Q: The target is the epsilon subunit of bacterial F0F1 ATP synthase, and the binder is a nanobody. Both are numbered sequentially along the chain.

Target: MSDFFDLTIYSPEDIIFNNQAVELNATNSVGDFGILPGHTFFSSNIISCNLTFKSKEGTLKKYKVGPGLISVKSDKVIVVLETAENINI

Starting nanobody: QVQLVESGGGLVQPRGSLRLSCAASGFTSEIFFMSWYRQAPGKEREMVSTILPVIDRTNYSDSVKGRFTISRDNAKNTVYLHMNSLKPEDTAVYYCNARAEGLNPWGQGTQVTVSS

Folding the sequences together gives this model.
Amino acid sequence: MSDFFDLTIYSPEDIIFNNQAVELNATNSVGDFGILPGHTFFSSNIISCNLTFKSKEGTLKKYKVGPGLISVKSDKVIVVLETAENINI
Amino acid sequence: QVQLVESGGGLVQPRGSLRLSCAASGFTSEIFFMSWYRQAPGKEREMVSTILPVIDRTNYSDSVKGRFTISRDNAKNTVYLHMNSLKPEDTAVYYCNARAEGLNPWGQGTQVTVSS
Repeated sequence: MSDFFDLTIYSPEDIIFNNQAVELNATNSVGDFGILPGHTFFSSNIISCNLTFKSKEGTLKKYKVGPGLISVKSDKVIVVLETAENINI
Repeated sequence: QVQLVESGGGLVQPRGSLRLSCAASGFTSEIFFMSWYRQAPGKEREMVSTILPVIDRTNYSDSVKGRFTISRDNAKNTVYLHMNSLKPEDTAVYYCNARAEGLNPWGQGTQVTVSS
């Protein structure tokens, strides 16, 4: 089993994150969800929410995000977000 | 090679209308976003409108809400910016931008000039 997944987070102009991660949490139209290494295929919307992820090094990152999408396939996680603002608290 | 080509710019009178087009070609993966930006003389480039086609979501800057509409031709990788009720403050070079996996190309820009 993988210890990590590859996480790429895009906004329209930027790459917010592009490295390995150990978890991600966000919210879709039906509730909160989380991604861990080995997660099954999953595609979903993301609503405006606080999105968090933990890097391979264990650093927790938090963003206030606008709507977007997530795609999870074979430990490759792609997130696209209309807006993303780093939460400095 | 990926390419974005804008067209439809020009000179127009206040309260006039224009339709900008941006044709995307050469993409081998899904385009996540297509966006319009503009840059007026002496100002920083600003977002005008963005479309996230998979969920049919559009977004607009406050300065253009209610006057501009972004739309996409589903059969083509082409987006439009329908600009109505144009003001002198809308004068700028308008740029098309796309976001795909590993790619963030820009078009060359098209000039829009609003003057009496």

How does this design sit?

A: Every structure and outcome here comes from prediction, so real binding may differ. The nanobody covers target strands and nearby loops. In CDR1, Phe32 and Phe33 lie on the target's Tyr10, Pro12 and Val80. CDR2 meets the target's Leu69 and Glu82, CDR3 reaches its Tyr10 and Lys76, and framework residues approach its Glu13.

Q: What does changing serine 35 to proline do in CDR1, where the serine grazes the target's Pro12?

A: It is predicted to weaken binding greatly, leaving no reliable placement. Proline lacks a backbone hydrogen-bond donor and may distort the strand supporting CDR1.

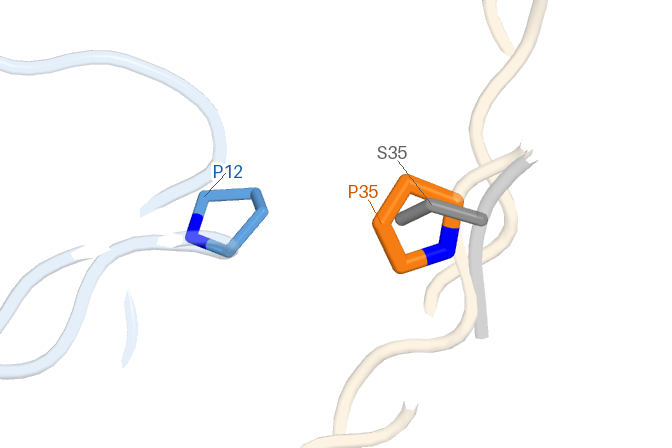
Serine 35 to proline, overlaid on the earlier pose near Pro12, with the old side chain gray, the new one orange and target residues blue. The close-ups each come from a single predicted structure, whose polar contacts are dashed; a bond that most other predictions lack is treated as absent in the text.

Q: What about valine 54 to methionine, asparagine 59 to arginine and arginine 99 to methionine? In CDR2, Val54 touches the target's Leu69 and Asn59 its Glu82. In CDR3, Arg99 rests on the target's Tyr10 and Pro12 and hydrogen-bonds to the nearby backbone.

A: This is a better predicted binder and becomes the current lead. Met54 keeps Leu69, while Arg59 forms a salt bridge with the target's Glu13, bonds to the Glu82 backbone and touches Thr83. Met99 trades hydrogen bonds for contact with the target's Tyr10 and Ile15. Charge pairing and nonpolar contact may both help, but their shares are unknown.

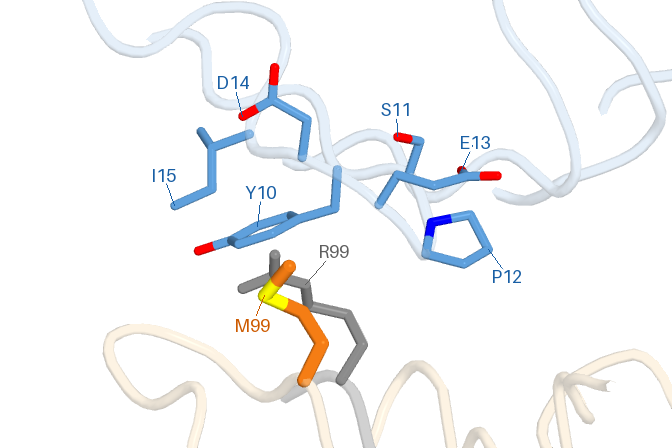
Arginine 99 to methionine, beside target residues Tyr10 through Ile15.

Q: And phenylalanine 32 to lysine, phenylalanine 33 to leucine and arginine 59 to tyrosine? Both rings touch the target's Tyr10 and Val80, and Arg59 pairs with its Glu13.

A: Predicted binding falls sharply, and the docking becomes uncertain. Losing both rings from a nonpolar patch, along with a charge pair, could explain it.

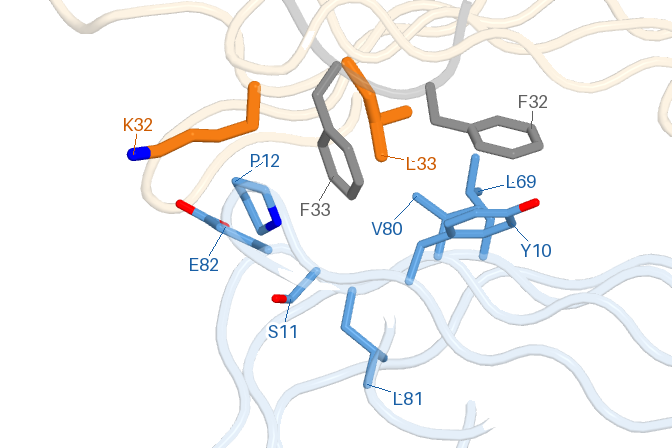
Phenylalanine 32 to lysine and phenylalanine 33 to leucine, near the target's Tyr10, Pro12 and Val80.

Q: How does proline 53 to isoleucine fare, at a CDR2 position without lasting target contact?

A: It is predicted to strengthen binding and is carried forward. Ile53 also stays off the target, while its neighbors shift: Phe32 regains the target's Ile78 and Phe33 its Glu82, though other contacts lapse. The loop may settle differently, but the contacts give no clear explanation.

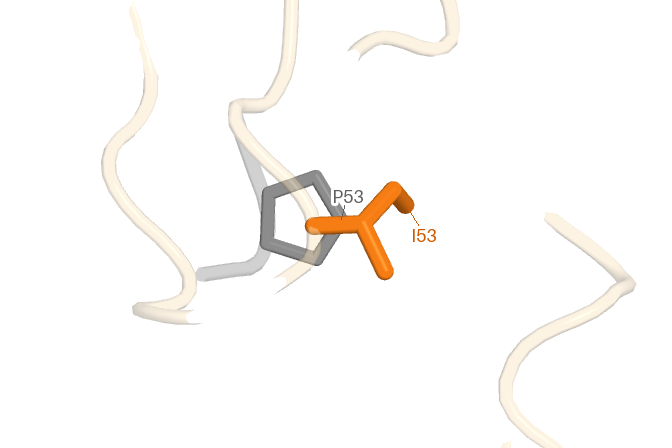
Proline 53 to isoleucine, with no target residue close enough to draw.

Q: What of serine 35 to alanine, arginine 57 to lysine and glutamate 101 to phenylalanine? Ser35 brushes the target's Pro12, while Arg57 in CDR2 and Glu101 in CDR3 form salt bridges with its Glu82 and Lys76, respectively.

A: The variant is a much poorer predicted binder, with no dependable pose. Removing one charge pair and altering another may be responsible.

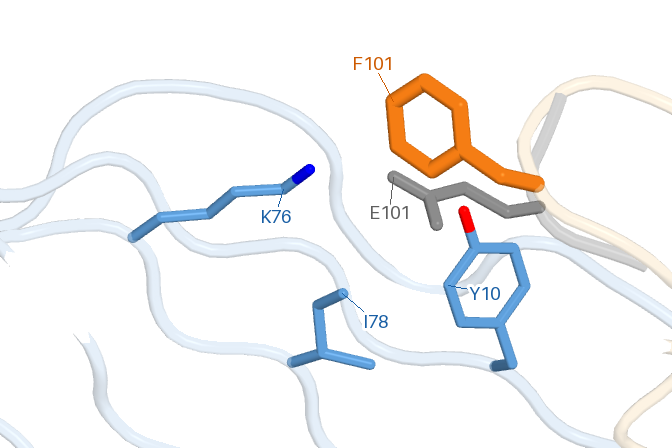
Glutamate 101 to phenylalanine, overlaid on the earlier pose near the target's Tyr10, Lys76 and Ile78.

Q: Consider threonine 50 to isoleucine, arginine 59 to lysine and methionine 99 to tryptophan. Thr50 in CDR2 touches the target's Pro12, Arg59 now pairs with its Glu82, and Met99 lies along its Tyr10, Asp14 and Ile15.

A: Together they are predicted to weaken binding greatly. Ile50 keeps Pro12 and Trp99 adds a hydrogen bond to its backbone, but Lys59 only skims the target's Thr83. The lost hold on Glu82 may outweigh the gain.

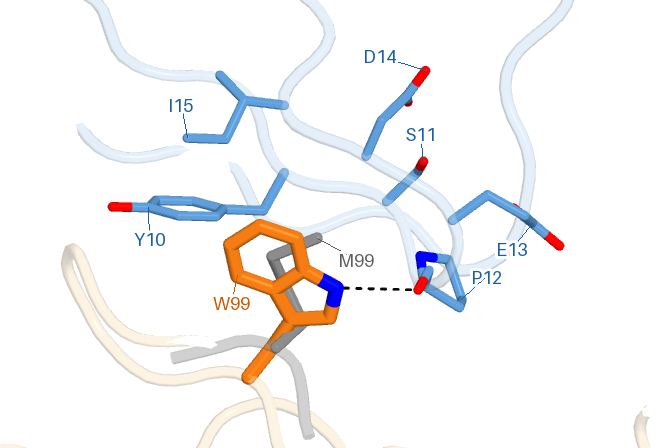
Methionine 99 to tryptophan, beside target residues Tyr10 through Ile15.

Q: What follows from phenylalanine 32 to tryptophan, phenylalanine 33 to aspartate and arginine 57 to asparagine? The rings flank the target's Val80, and Arg57 pairs with its Glu82.

A: Predicted binding is far weaker, and no pose can be trusted. Aspartate would bring negative charge to a largely nonpolar patch near Glu82, just as Arg57's positive charge disappears, which is one plausible cause.

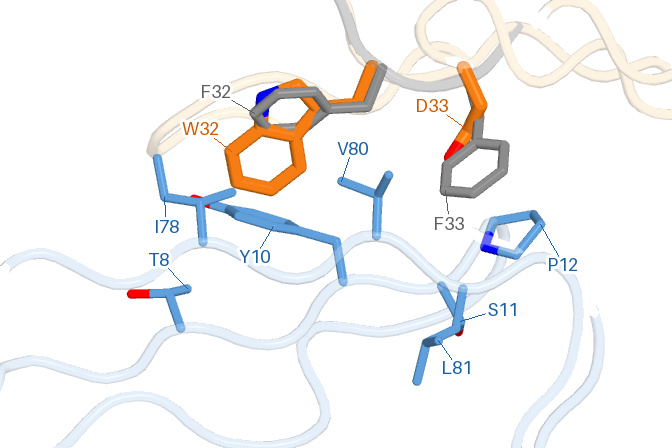
Phenylalanine 32 to tryptophan and phenylalanine 33 to aspartate, overlaid on the earlier pose near the target's Tyr10, Pro12 and Val80.

Q: And arginine 57 to serine, arginine 59 to asparagine and methionine 99 to arginine? Both arginines pair with the target's Glu82, and Met99 spans its Tyr10, Asp14 and Ile15.

A: This is a poorer predicted binder. Ser57 and Asn59 still hydrogen-bond to Glu82, but Arg99 touches only Tyr10. Neutral bonds may not make up for the lost salt bridges and Ile15 contact.

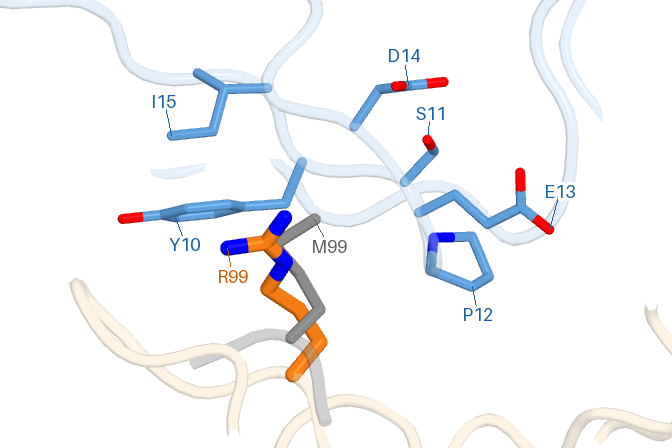
Methionine 99 to arginine, beside target residues Tyr10 through Ile15.

Q: Leucine 52 in CDR2 rests against the target's Leu69. What does leucine 52 to lysine do?

A: The replacement is predicted to weaken binding. Lys52 forms a salt bridge with the target's Glu82, but it, Met54 and Ile55 all lose Leu69. Nonpolar contact seems more valuable here than another charge pair.

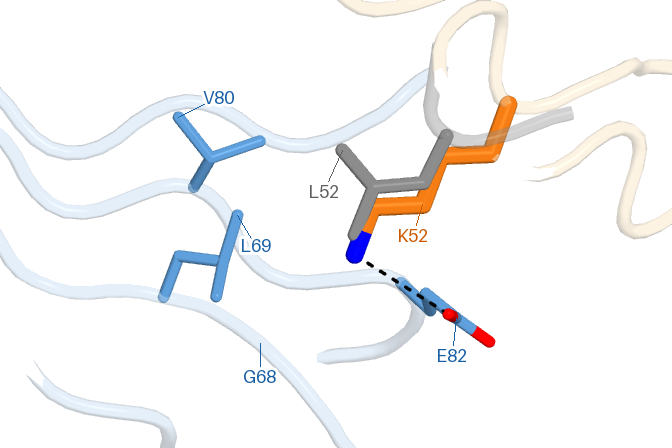
Leucine 52 to lysine, near the target's Gly68, Leu69, Val80 and Glu82.

Q: What about phenylalanine 32 to tyrosine, serine 35 to asparagine and leucine 52 to phenylalanine? Phe32 touches the target's Tyr10, Ile78 and Val80, Ser35 just reaches its Pro12, and Leu52 meets its Leu69.

A: Predicted binding strengthens, making this the current lead. Tyr32 keeps Tyr10 and Val80, Asn35 hydrogen-bonds to the Pro12 backbone, and Phe52 spreads over the target's Gly68, Leu69, Val80 and Glu82. Broader coverage and the new bond probably help, though no replacement is isolated.

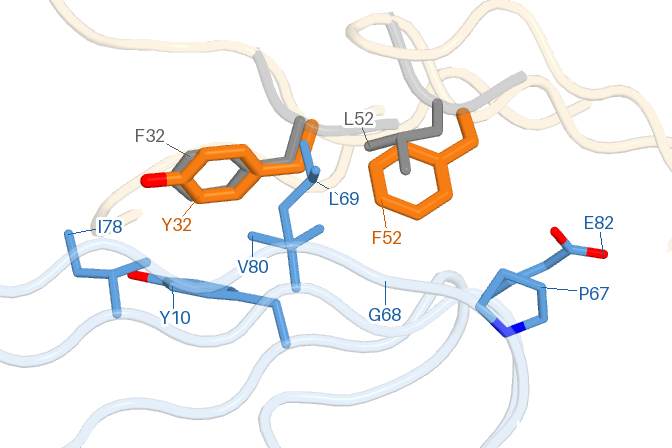
Leucine 52 to phenylalanine and phenylalanine 32 to tyrosine, near the target's Tyr10, Leu69, Val80 and Glu82.

Q: With that ring across the target's Gly68, Leu69, Val80 and Glu82, how does phenylalanine 52 to tyrosine compare?

A: It makes a poorer predicted binder. Tyr52 hydrogen-bonds to the backbone of Leu69 and Val80, but the nanobody's Phe33 loses the target's Leu81, and its framework Met47 loses Pro12 and Glu13. Accommodating the hydroxyl may nudge the interface out of place.

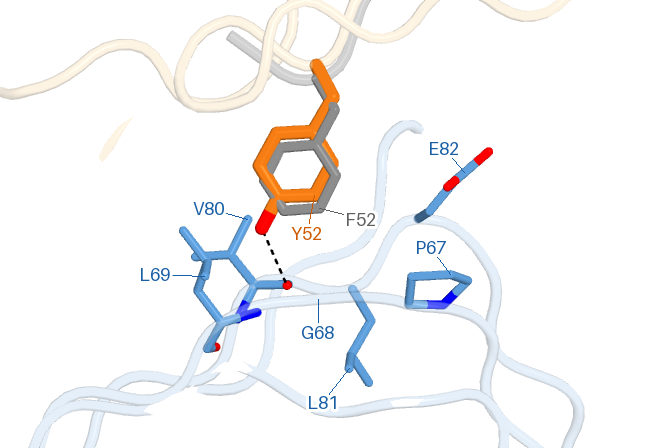
Phenylalanine 52 to tyrosine, near the target's Gly68, Leu69, Val80 and Glu82.

Q: Take asparagine 35 to methionine, methionine 99 to leucine and glutamate 101 to tyrosine. Asn35 bonds to the target's Pro12, Met99 spans its Tyr10, Asp14 and Ile15, and Glu101 pairs with its Lys76.

A: The combination is predicted to weaken binding markedly. Met35 touches Pro12 without bonding, and Leu99 keeps only Tyr10. Tyr101 contacts the target's Tyr10 and Ile78 and hydrogen-bonds to Lys76, apparently too little to offset the lost salt bridge and other contacts.

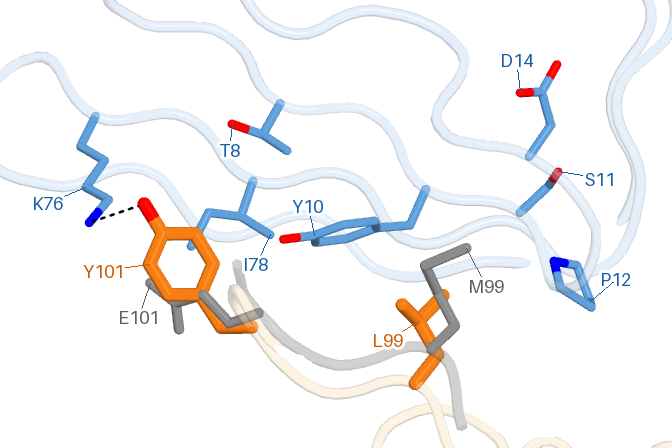
Methionine 99 to leucine and glutamate 101 to tyrosine, near the target's Tyr10, Lys76 and Ile78.

Q: What happens with tyrosine 32 to valine, isoleucine 55 to valine and arginine 57 to tyrosine? Tyr32 covers the target's Tyr10 and Val80, Ile55 in CDR2 touches its Leu69, and Arg57 pairs with its Glu82.

A: The result is a far poorer predicted binder whose position is unresolved. Shorter side chains may leave gaps, and tyrosine cannot supply arginine's charge.

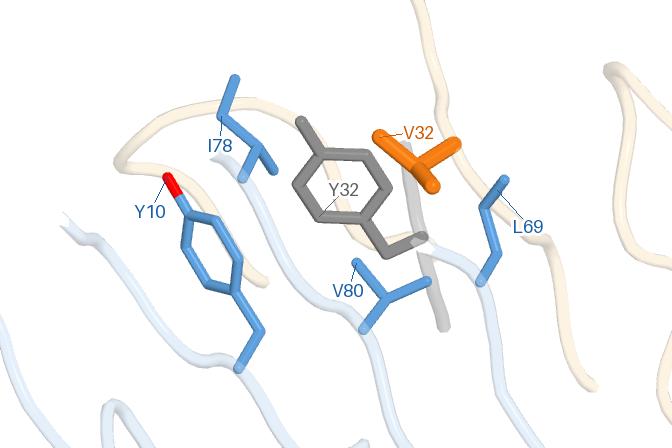
Tyrosine 32 to valine, near the target's Tyr10, Leu69, Ile78 and Val80.

Q: And phenylalanine 33 to tyrosine, asparagine 35 to tyrosine and isoleucine 55 to valine? Phe33 sits among the target's Ser11, Pro12 and Val80 through Glu82, Asn35 bonds to its Pro12, and Ile55 touches its Leu69.

A: Predicted binding drops steeply, with no convincing arrangement. The tyrosines may crowd the space around Pro12.

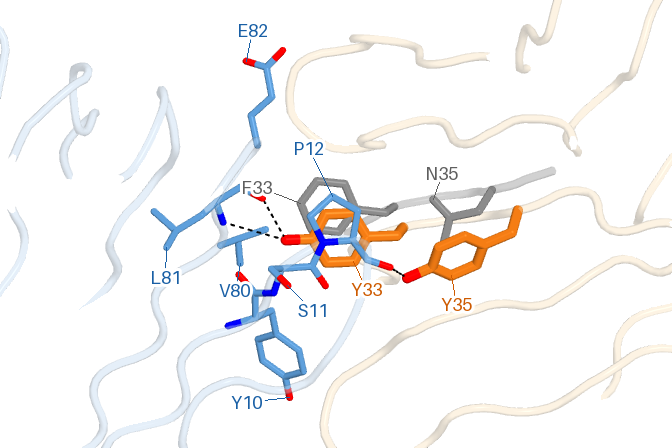
Phenylalanine 33 to tyrosine and asparagine 35 to tyrosine, near the target's Pro12, Val80 and Glu82.

Q: How about tyrosine 32 to isoleucine, phenylalanine 33 to isoleucine and glutamate 101 to tryptophan? The rings cover the target's Tyr10, Pro12 and Val80, and Glu101 pairs with its Lys76.

A: These are predicted to weaken binding severely, leaving the pose in doubt. Branched side chains may fit poorly where flat rings lay, and the charge pair is removed too.

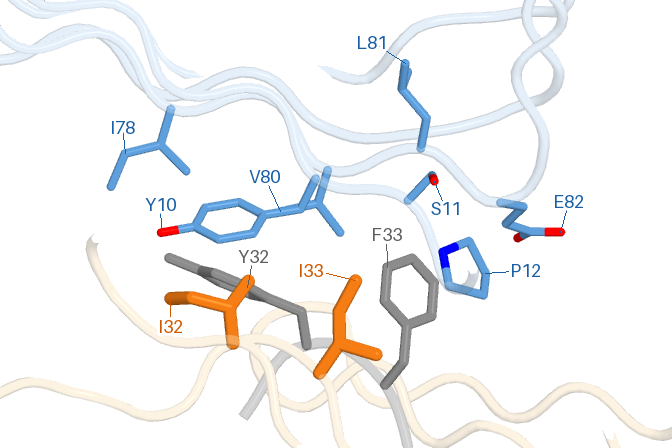
Tyrosine 32 to isoleucine and phenylalanine 33 to isoleucine, near the target's Tyr10, Pro12 and Val80.

Q: What does arginine 57 to phenylalanine do, given the arginine's salt bridge with the target's Glu82?

A: It gives a much poorer predicted binder. Phe57 touches Glu82 but cannot balance its charge, and the nanobody's Arg59 shifts to pair with the target's Glu13. This lone replacement suggests that the salt bridge at 57 matters.

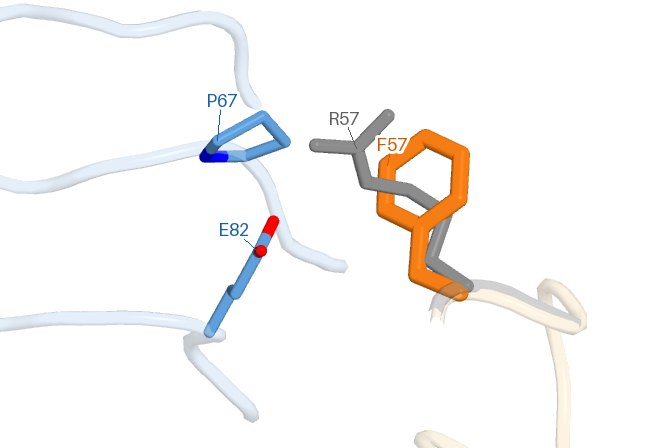
Arginine 57 to phenylalanine, near the target's Pro67 and Glu82.

Q: Which design is best overall?

A: The current lead, carrying Tyr32, Asn35, Phe52, Ile53, Met54, Arg59 and Met99. It is a far better predicted binder than the start, with a confidently modelled interface.

Final nanobody: QVQLVESGGGLVQPRGSLRLSCAASGFTSEIYFMNWYRQAPGKEREMVSTIFIMIDRTRYSDSVKGRFTISRDNAKNTVYLHMNSLKPEDTAVYYCNAMAEGLNPWGQGTQVTVSS

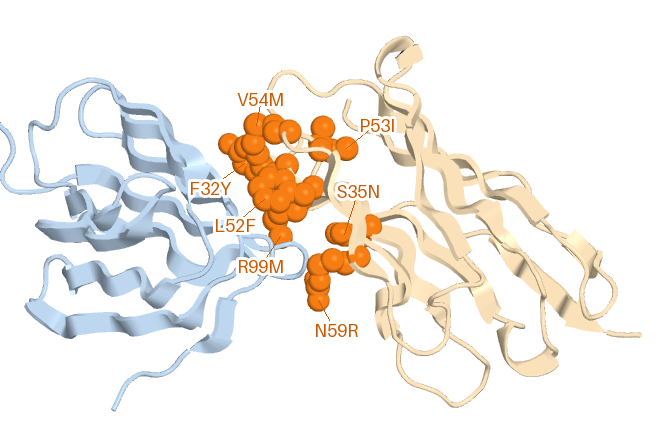
The final complex, with the target pale blue, the binder pale orange and side chains that differ from the start as orange spheres.

Q: What does this target want from a binder?

A: The predictions favor nonpolar coverage edged with charge pairs. On the nanobody, that means aromatic rings at 32 and 33 over the target's Tyr10, Pro12 and Val80, with Phe52, Met54 and Ile55 around its Leu69 and Met99 reaching its Ile15. Asn35 bonds to the target's Pro12 backbone, Arg57 and Arg59 meet its Glu82, and Glu101 pairs with its Lys76. Isoleucine is preferred to proline at 53, without direct contact.

The clearest things to avoid are proline at 35, lysine or tyrosine at 52 and phenylalanine at 57. Replacing Phe33 or Glu101, or losing the ring at 32, also looks unfavorable, though that evidence comes only from combined replacements.